The target is a 4'-phosphopantetheinyl transferase family protein from Campylobacter.

Target sequence: MIKYHFITQLSHSNNHAILAISTKFIGVDLELIKNRNFDIHMEYCFSNHQIFRVENLDNKLIEFYKIWTLKEAQIKLLNLGFYAIEKVGDEDLMNYSDIIESDDMKFIYTAVTF

Starting nanobody, numbered sequentially along its chain: QWQLVESGGGLVQAGGSLRLSCTASGFTQRIIAMGWYRQTAGNEREWVAFIFLDGFEKYADSVKGRFTISRDNAKNTVYLQMNSLKPEDTAVYYCATAVRRSPTSRELVEYWGQGTPVTVSS

Structure prediction before any mutation:
């Protein structure tokens, strides 16, 4: 008999949560999208390619949080320290992102696996 | 020589509170972020909370809503207010800084303190 083994990962923000259930190692991050200045994050934590994507897409705020949650999900998947934040965020791994709206709040989540 | 001085750990009953602090000195490059990891016996260190130079805060999901990180940039000091503590929060808490390797490098280097034990009894 073959049995499936599942890995679960939880992420939550502002009374909202996402639960990832996978047969593979998985990283997941959920963030409330807040209007804020992120110039320092871009300068110190984003690659030139990632900065270009944020600055050249229609919704800079959404693109920032998409890349940020991708970085956080990868750090969780790879069990890295925060020092690695500028080194991650590439789309070489399988990933998925989506926006959840609730009341007047927008959340984004990103899931990453090998 | 750089130095990280941690304080505030100890023994507390479940439901209680503790406040950790960590003061950084002697770094030649700007400290981009400060925060904490924690480690239990036999496990890898786990990321807990970090705060950026501009006040952007990030928390591990296991501590959101219970822990609050703050930073005094004038003192190069970071604080972790730990409320509603649980036995599973028992760990050695390590202060950490993320610092640019050099003025011309985008690479961040992480420096760690000696660790502060926190024990939460049931």
């Amino acid at each position: 008999m073959i049995k499936y083994h599942f890995i679960t990962q939880l992420s939550h923000s502002n009374n909202h949560a996402i639960l990832a259930i996978s047969t593979k190692f998985i990283g997941v991050d959920l963030e409330l999208i807040k209007n804020r200045n992120f110039d320092i994050h871009m300068e110190y934590c984003f690659s030139n390619h990632q900065i270009f994507r944020v600055e050249n897409l229609d919704n800079k705020l959404i693109e920032f949080y998409k890349i940020w949650t991708l970085k956080e999900a990868q750090i969780k998947l790879l069990n890295l320290g925060f020092y690695a934040i500028e080194k991650v965020g590439d789309e070489d791994l399988m990933n998925y992102s989506d926006i959840i709206e609730s009341d007047d709040m927008k959340f984004i989540y990103t899931a990453v696996t090998f | 020589q750089w130095q990280l001085v941690e304080s505030g750990g100890g023994l507390v009953q479940a439901g209680g509170s503790l406040r950790l602090s960590c003061t950084a000195s002697g770094f030649t490059q700007r400290i981009i972020a400060m925060g904490w990891y924690r480690q239990t016996a036999g496990n890898e260190r786990e990321w807990v909370a970090f705060i950026f130079l501009d006040g952007f805060e990030k928390y591990a999901d296991s501590v959101k809503g219970r822990f609050t990180i703050s930073r005094d940039n004038a003192k190069n000091t970071v604080y972790l207010q730990m409320n509603s503590l649980k036995p599973e929060d028992t760990a050695v808490y390590y202060c950490a800084t993320a610092v640019r390797r050099s003025p011309t490098s985008r690479e961040l280097v992480e420096y760690w303190g000696q660790g502060t034990p926190v024990t939460v009894s049931s």

All structures and binding effects here are model predictions, and experiments might show otherwise.

Q: The binder's CDR3 residues R100 and E110 rest against target Y44 and Y83, respectively. What happens with R100->I and E110->Y?

A: The mutant ranks lower than the starting design, which remains the current lead. No reliable binding pose emerges, so neither substitution can be singled out.

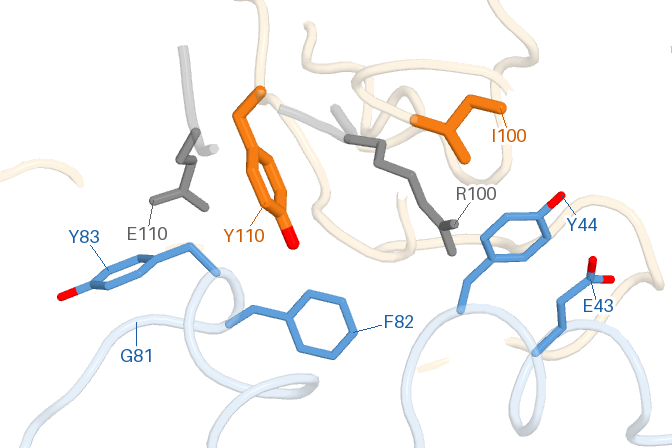
R100->I and E110->Y near target Y44 and Y83, with old side chains gray, new ones orange and target residues blue. Here and below, any dashes link polar atoms that lie close in one sampled model; only those that persist from model to model count as bonds in the text.

Q: In the binder's CDR2, F52 contacts target H41, C45, W68 and F82, while F56 meets target R36, H41 and W68. How do F52->N and F56->H fare?

A: Predicted affinity decreases. The new contacts are uncertain, but smaller, more polar side chains probably cover this largely aromatic surface less well.

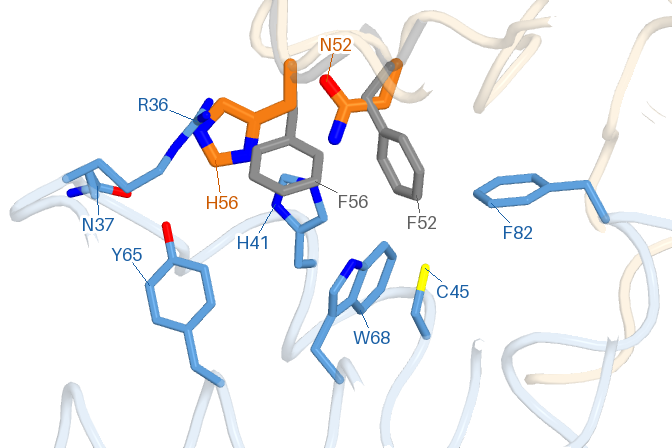
F52->N and F56->H, laid onto the earlier design's pose, near target H41, W68 and F82.

Q: Binder L108, in CDR3, only grazes target Y44, Y83, I85 and E86. What does L108->W do?

A: It is expected to reduce affinity. The binder cannot be placed with confidence, perhaps because the bulky indole needs more room than this site offers.

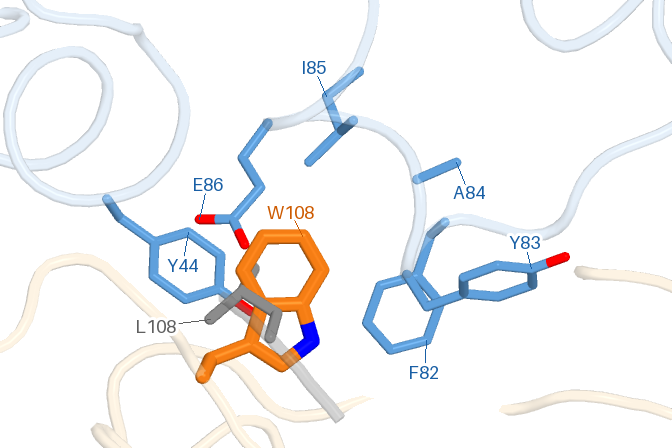
L108->W beside target Y44, Y83, I85 and E86.

Q: Binder A33, in CDR1, touches target F82, which binder F52 also contacts along with target H41, C45 and W68. What follows from A33->I with F52->L?

A: Predicted affinity increases greatly, and this mutant becomes the current lead. I33 lies against target F82, while L52 covers target I40, H41 and C45. Binder Y37 and A96 also pack against F82, and binder R100 gains a hydrogen bond to the target E43 backbone. The two aliphatic side chains may share this hydrophobic surface better, though their separate contributions are unknown.

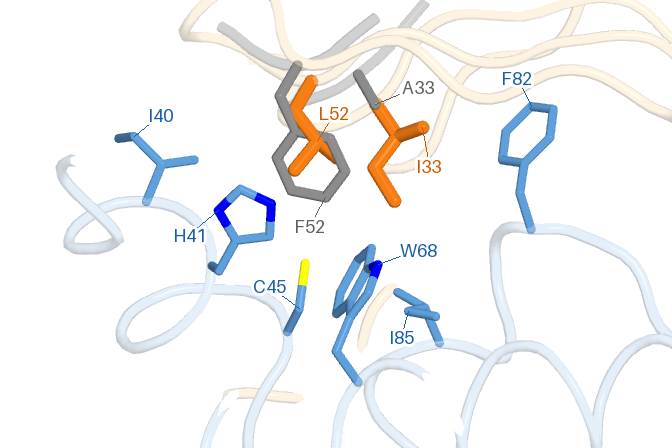
A33->I and F52->L with target I40, H41, C45 and F82.

Q: Binder F50, in CDR2, also leans on target F82. What comes of adding a hydroxyl through F50->Y?

A: The mutant ranks higher and takes over as the current lead. Y50 keeps the F82 contact and hydrogen-bonds to target E72. Elsewhere, binder A98 meets target Y83 as binder A96 eases off F82. The likely benefit is a hydrogen-bond donor for the carboxylate with the ring still in place.

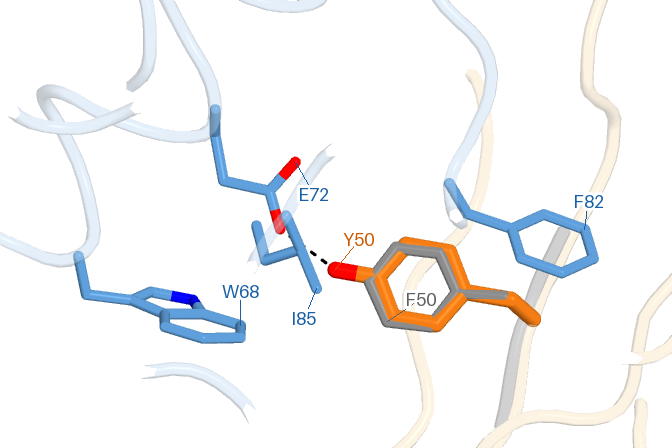
F50->Y near target E72 and F82.

Q: Binder K58, in CDR2, forms salt bridges with target D29 and E31 and lies against E72. What is the effect of K58->S?

A: Predicted affinity decreases. Serine hydrogen-bonds to target E72, but the salt bridges disappear. This acidic cluster seems to prefer a long, positively charged partner.

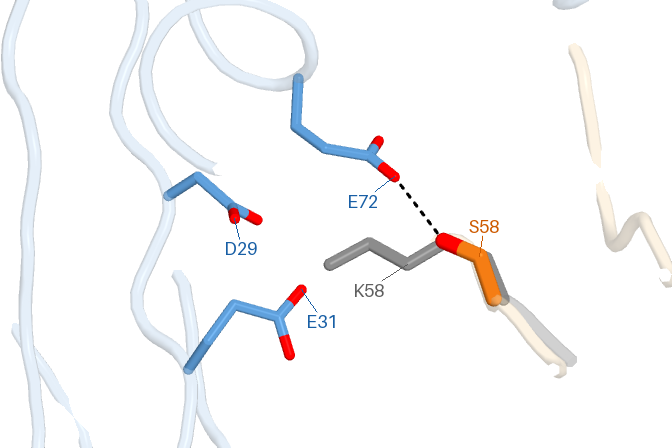
K58->S facing target D29, E31 and E72.

Q: Binder G35, in CDR1, hardly reaches target F82. Binder L108 now rests on target E86 and uses its backbone to hydrogen-bond with E86 and K87. What about G35->I with L108->E?

A: This pair ranks far lower, and no dependable pose results. Isoleucine may crowd the space around target F82, or glutamate may be repelled by target E86, but the effects cannot be separated.

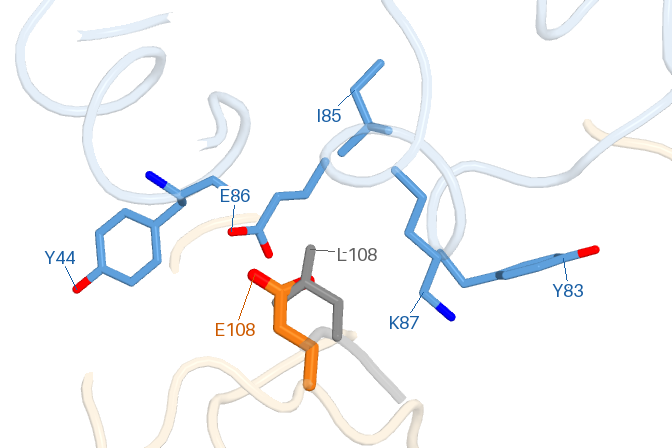
L108->E near target I85, E86 and K87.

Q: Binder G35 sits at the edge of target F82, and binder K58 pairs with target D29 and E31. How does G35->L with K58->H compare?

A: It is expected to reduce affinity sharply. L35 reaches F82, but binder Y37 loses its packing against target G81 and F82. H58 hydrogen-bonds to target E31 and E72 and touches W68, without the salt bridges. Crowding and lost charge may both contribute.

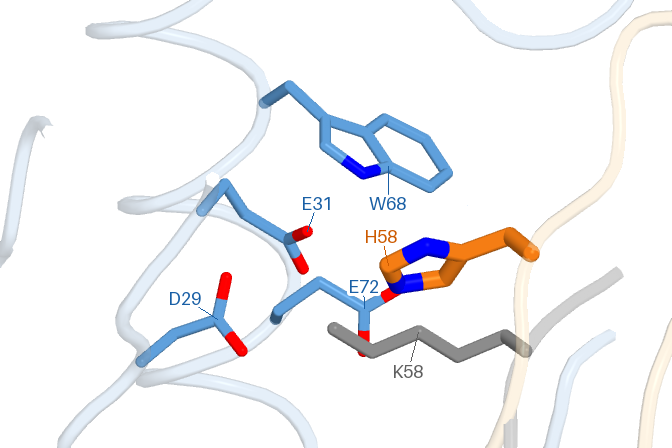
K58->H among target D29, E31, W68 and E72.

Q: The ring of binder F56 lies against target R36, H41 and W68. Where does F56->M rank?

A: It ranks lower. Methionine reaches the same residues, and binder D54 even gains a hydrogen bond to target H41, although binder L53 leaves target I40. The contacts give no clear explanation, but a rigid, flat ring may suit these neighbours better than a flexible chain.

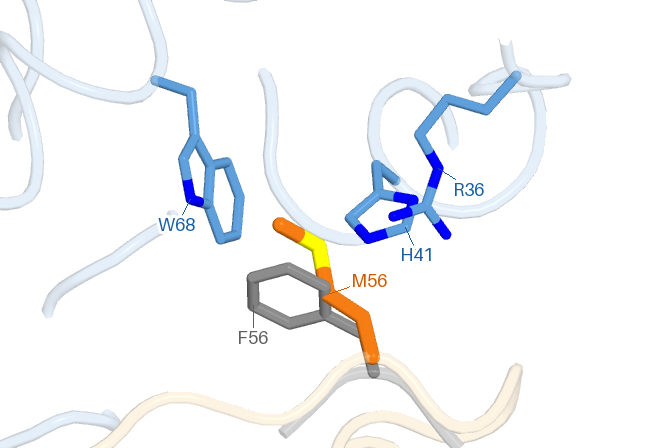
F56->M against target R36, H41 and W68.

Q: In the current lead, CDR3 residue E107 only brushes target E86 and K87. What does E107->S change?

A: Predicted affinity stays about the same, and the substitution is not kept. Serine makes only a glancing contact with E86, suggesting that this side chain contributes little.

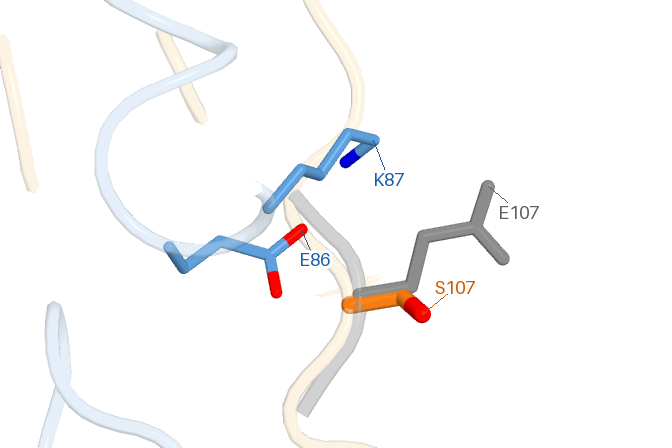
E107->S beside target E86 and K87.

Q: Binder I32, in CDR1, sits against target Y44. What happens with I32->W?

A: The ranking hardly moves, so the current lead stands. Tryptophan touches target Y44 and C45, and binder R30 gains a salt bridge to target E43, but binder L108 loses its hold on target E86. Gains and losses may cancel.

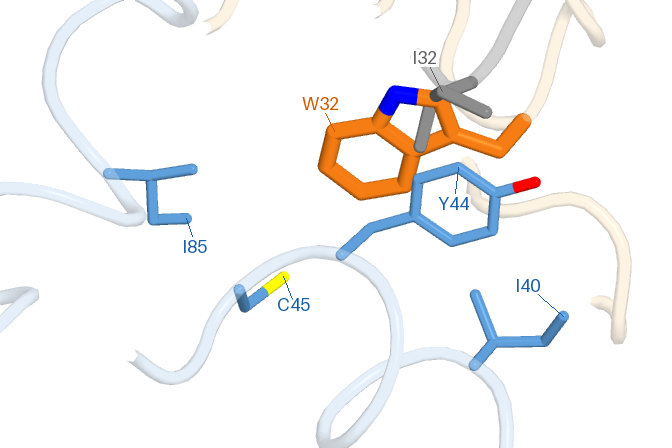
I32->W near target Y44 and C45.

Q: With binder I32 still against target Y44, how does I32->P fare?

A: It is expected to enhance affinity, and this mutant becomes the current lead. Proline touches the same tyrosine, so the contacts do not explain the gain. Its ring may steady CDR1 in a shape suited to binding.

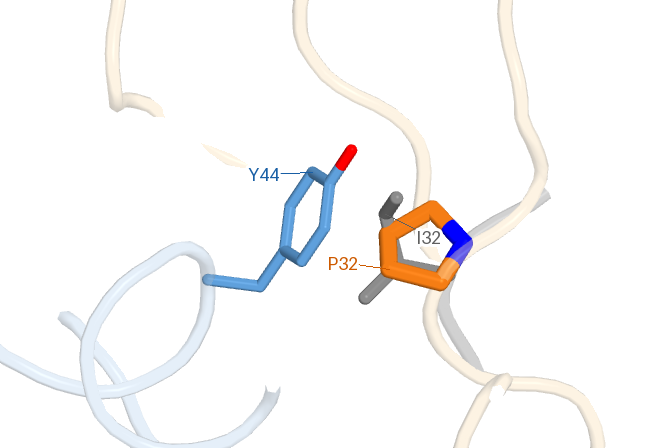
I32->P beside target Y44.

Q: Binder D54, in CDR2, contacts target I40. What follows from D54->L?

A: Predicted affinity decreases steeply. Leucine still touches I40, but binder L52 shifts from I40 to target W68, and binder K58 comes close to the like charge of target K76. Aspartate may help maintain the loop's shape, which could matter more than matching a hydrophobic neighbour.

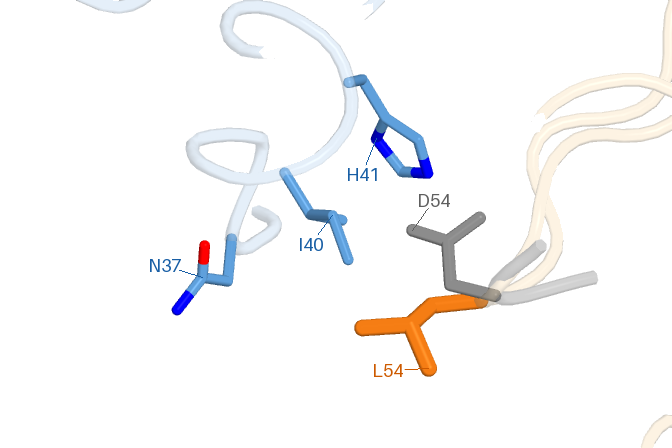
D54->L near target N37, I40 and H41.

Q: At the same contact with target I40, what does the charge-preserving binder substitution D54->E do?

A: The mutant ranks lower. Glutamate retains the contact, and binder A96 and A98 pack against target F82, so the loss has no obvious source. Together with the leucine result, this suggests that both aspartate's charge and its short length matter.

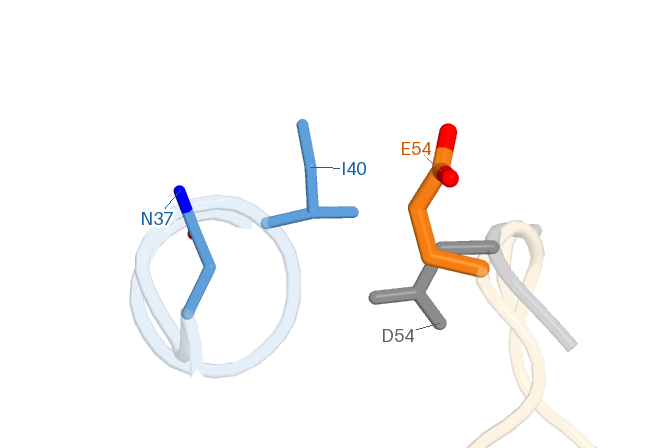
D54->E beside target N37 and I40.

Q: Binder R30, in CDR1, now only skims target I40 and Y44. What is the effect of R30->A?

A: Predicted affinity is essentially unchanged, and the current lead keeps its arginine. Alanine scarcely meets Y44, and there is probably little interaction here to lose.

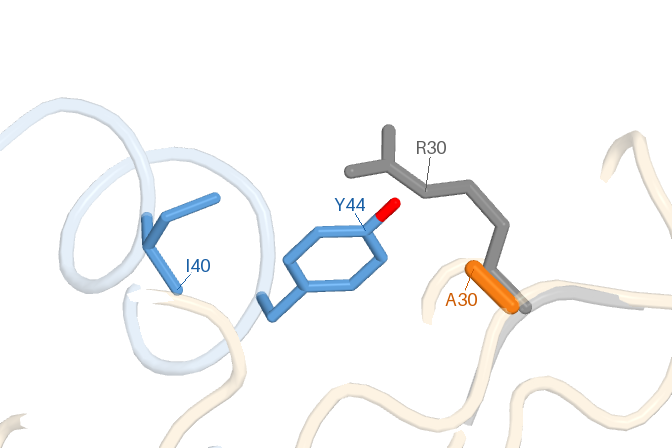
R30->A near target I40 and Y44.

Q: In the binder's CDR3, A96 lightly touches target F82, while R106 hydrogen-bonds to the backbone of target M42, E43 and F46. How do A96->F and R106->K fare together?

A: They are expected to reduce affinity. F96 packs against F82, but binder Y37 loses its packing on target G81 and F82. K106 keeps the bonds to E43 and F46 and touches target S47 and E86, but drops the bond to M42. The new ring may displace Y37, and lysine may not reproduce arginine's spread of hydrogen bonds; either could account for the loss.

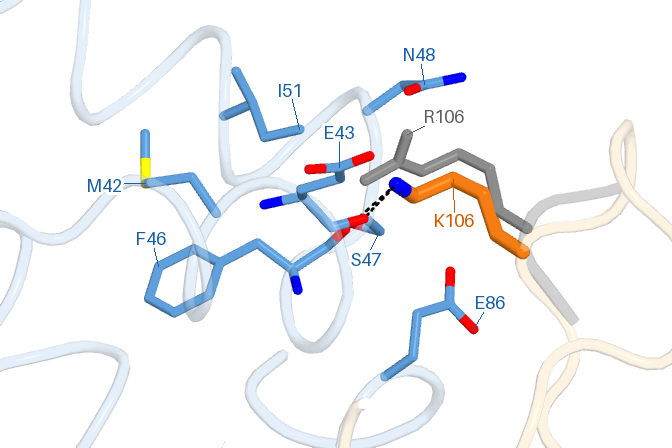
R106->K near target M42, E43, F46, S47 and E86.

The best design overall carries I32->P, A33->I, F50->Y and F52->L. It ranks far higher than the start, and its interface is predicted with confidence.

Final sequence: QWQLVESGGGLVQAGGSLRLSCTASGFTQRIPIMGWYRQTAGNEREWVAYILLDGFEKYADSVKGRFTISRDNAKNTVYLQMNSLKPEDTAVYYCATAVRRSPTSRELVEYWGQGTPVTVSS

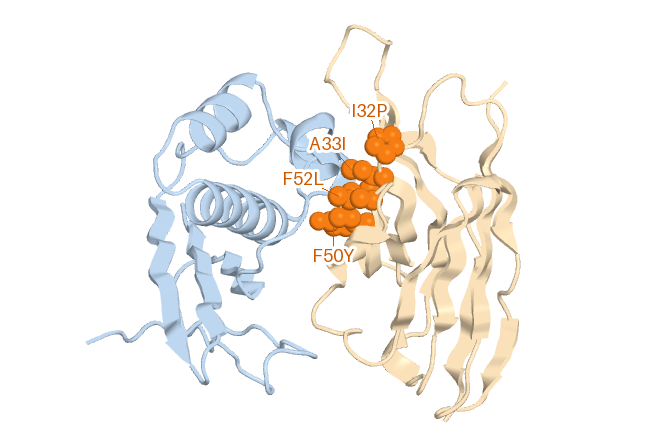
The final complex, with the target pale blue, the binder pale orange and side chains that differ from the start as orange spheres.

The predictions favor a binder that surrounds target F82 with I33, Y37 and Y50 and covers target I40, H41 and C45 with an aliphatic L52. They prefer a tyrosine at binder position 50 that can bond to target E72, an aromatic F56 against target H41 and W68, and a positive K58 facing target D29 and E31. In the binder's loops, they favor proline at 32 beside target Y44 and a short, acidic aspartate at 54. Binder R100, R106, L108 and E110 supply CDR3 contacts that appear worth keeping, while R30 and E107 tolerate smaller side chains.

The predictions argue against removing the charge at binder position 58, placing tryptophan at 108, or swapping D54 for leucine or glutamate. Polar replacements at 52 and 56 and added bulk at 35 or 96 also look unfavorable, although that evidence comes only from paired substitutions.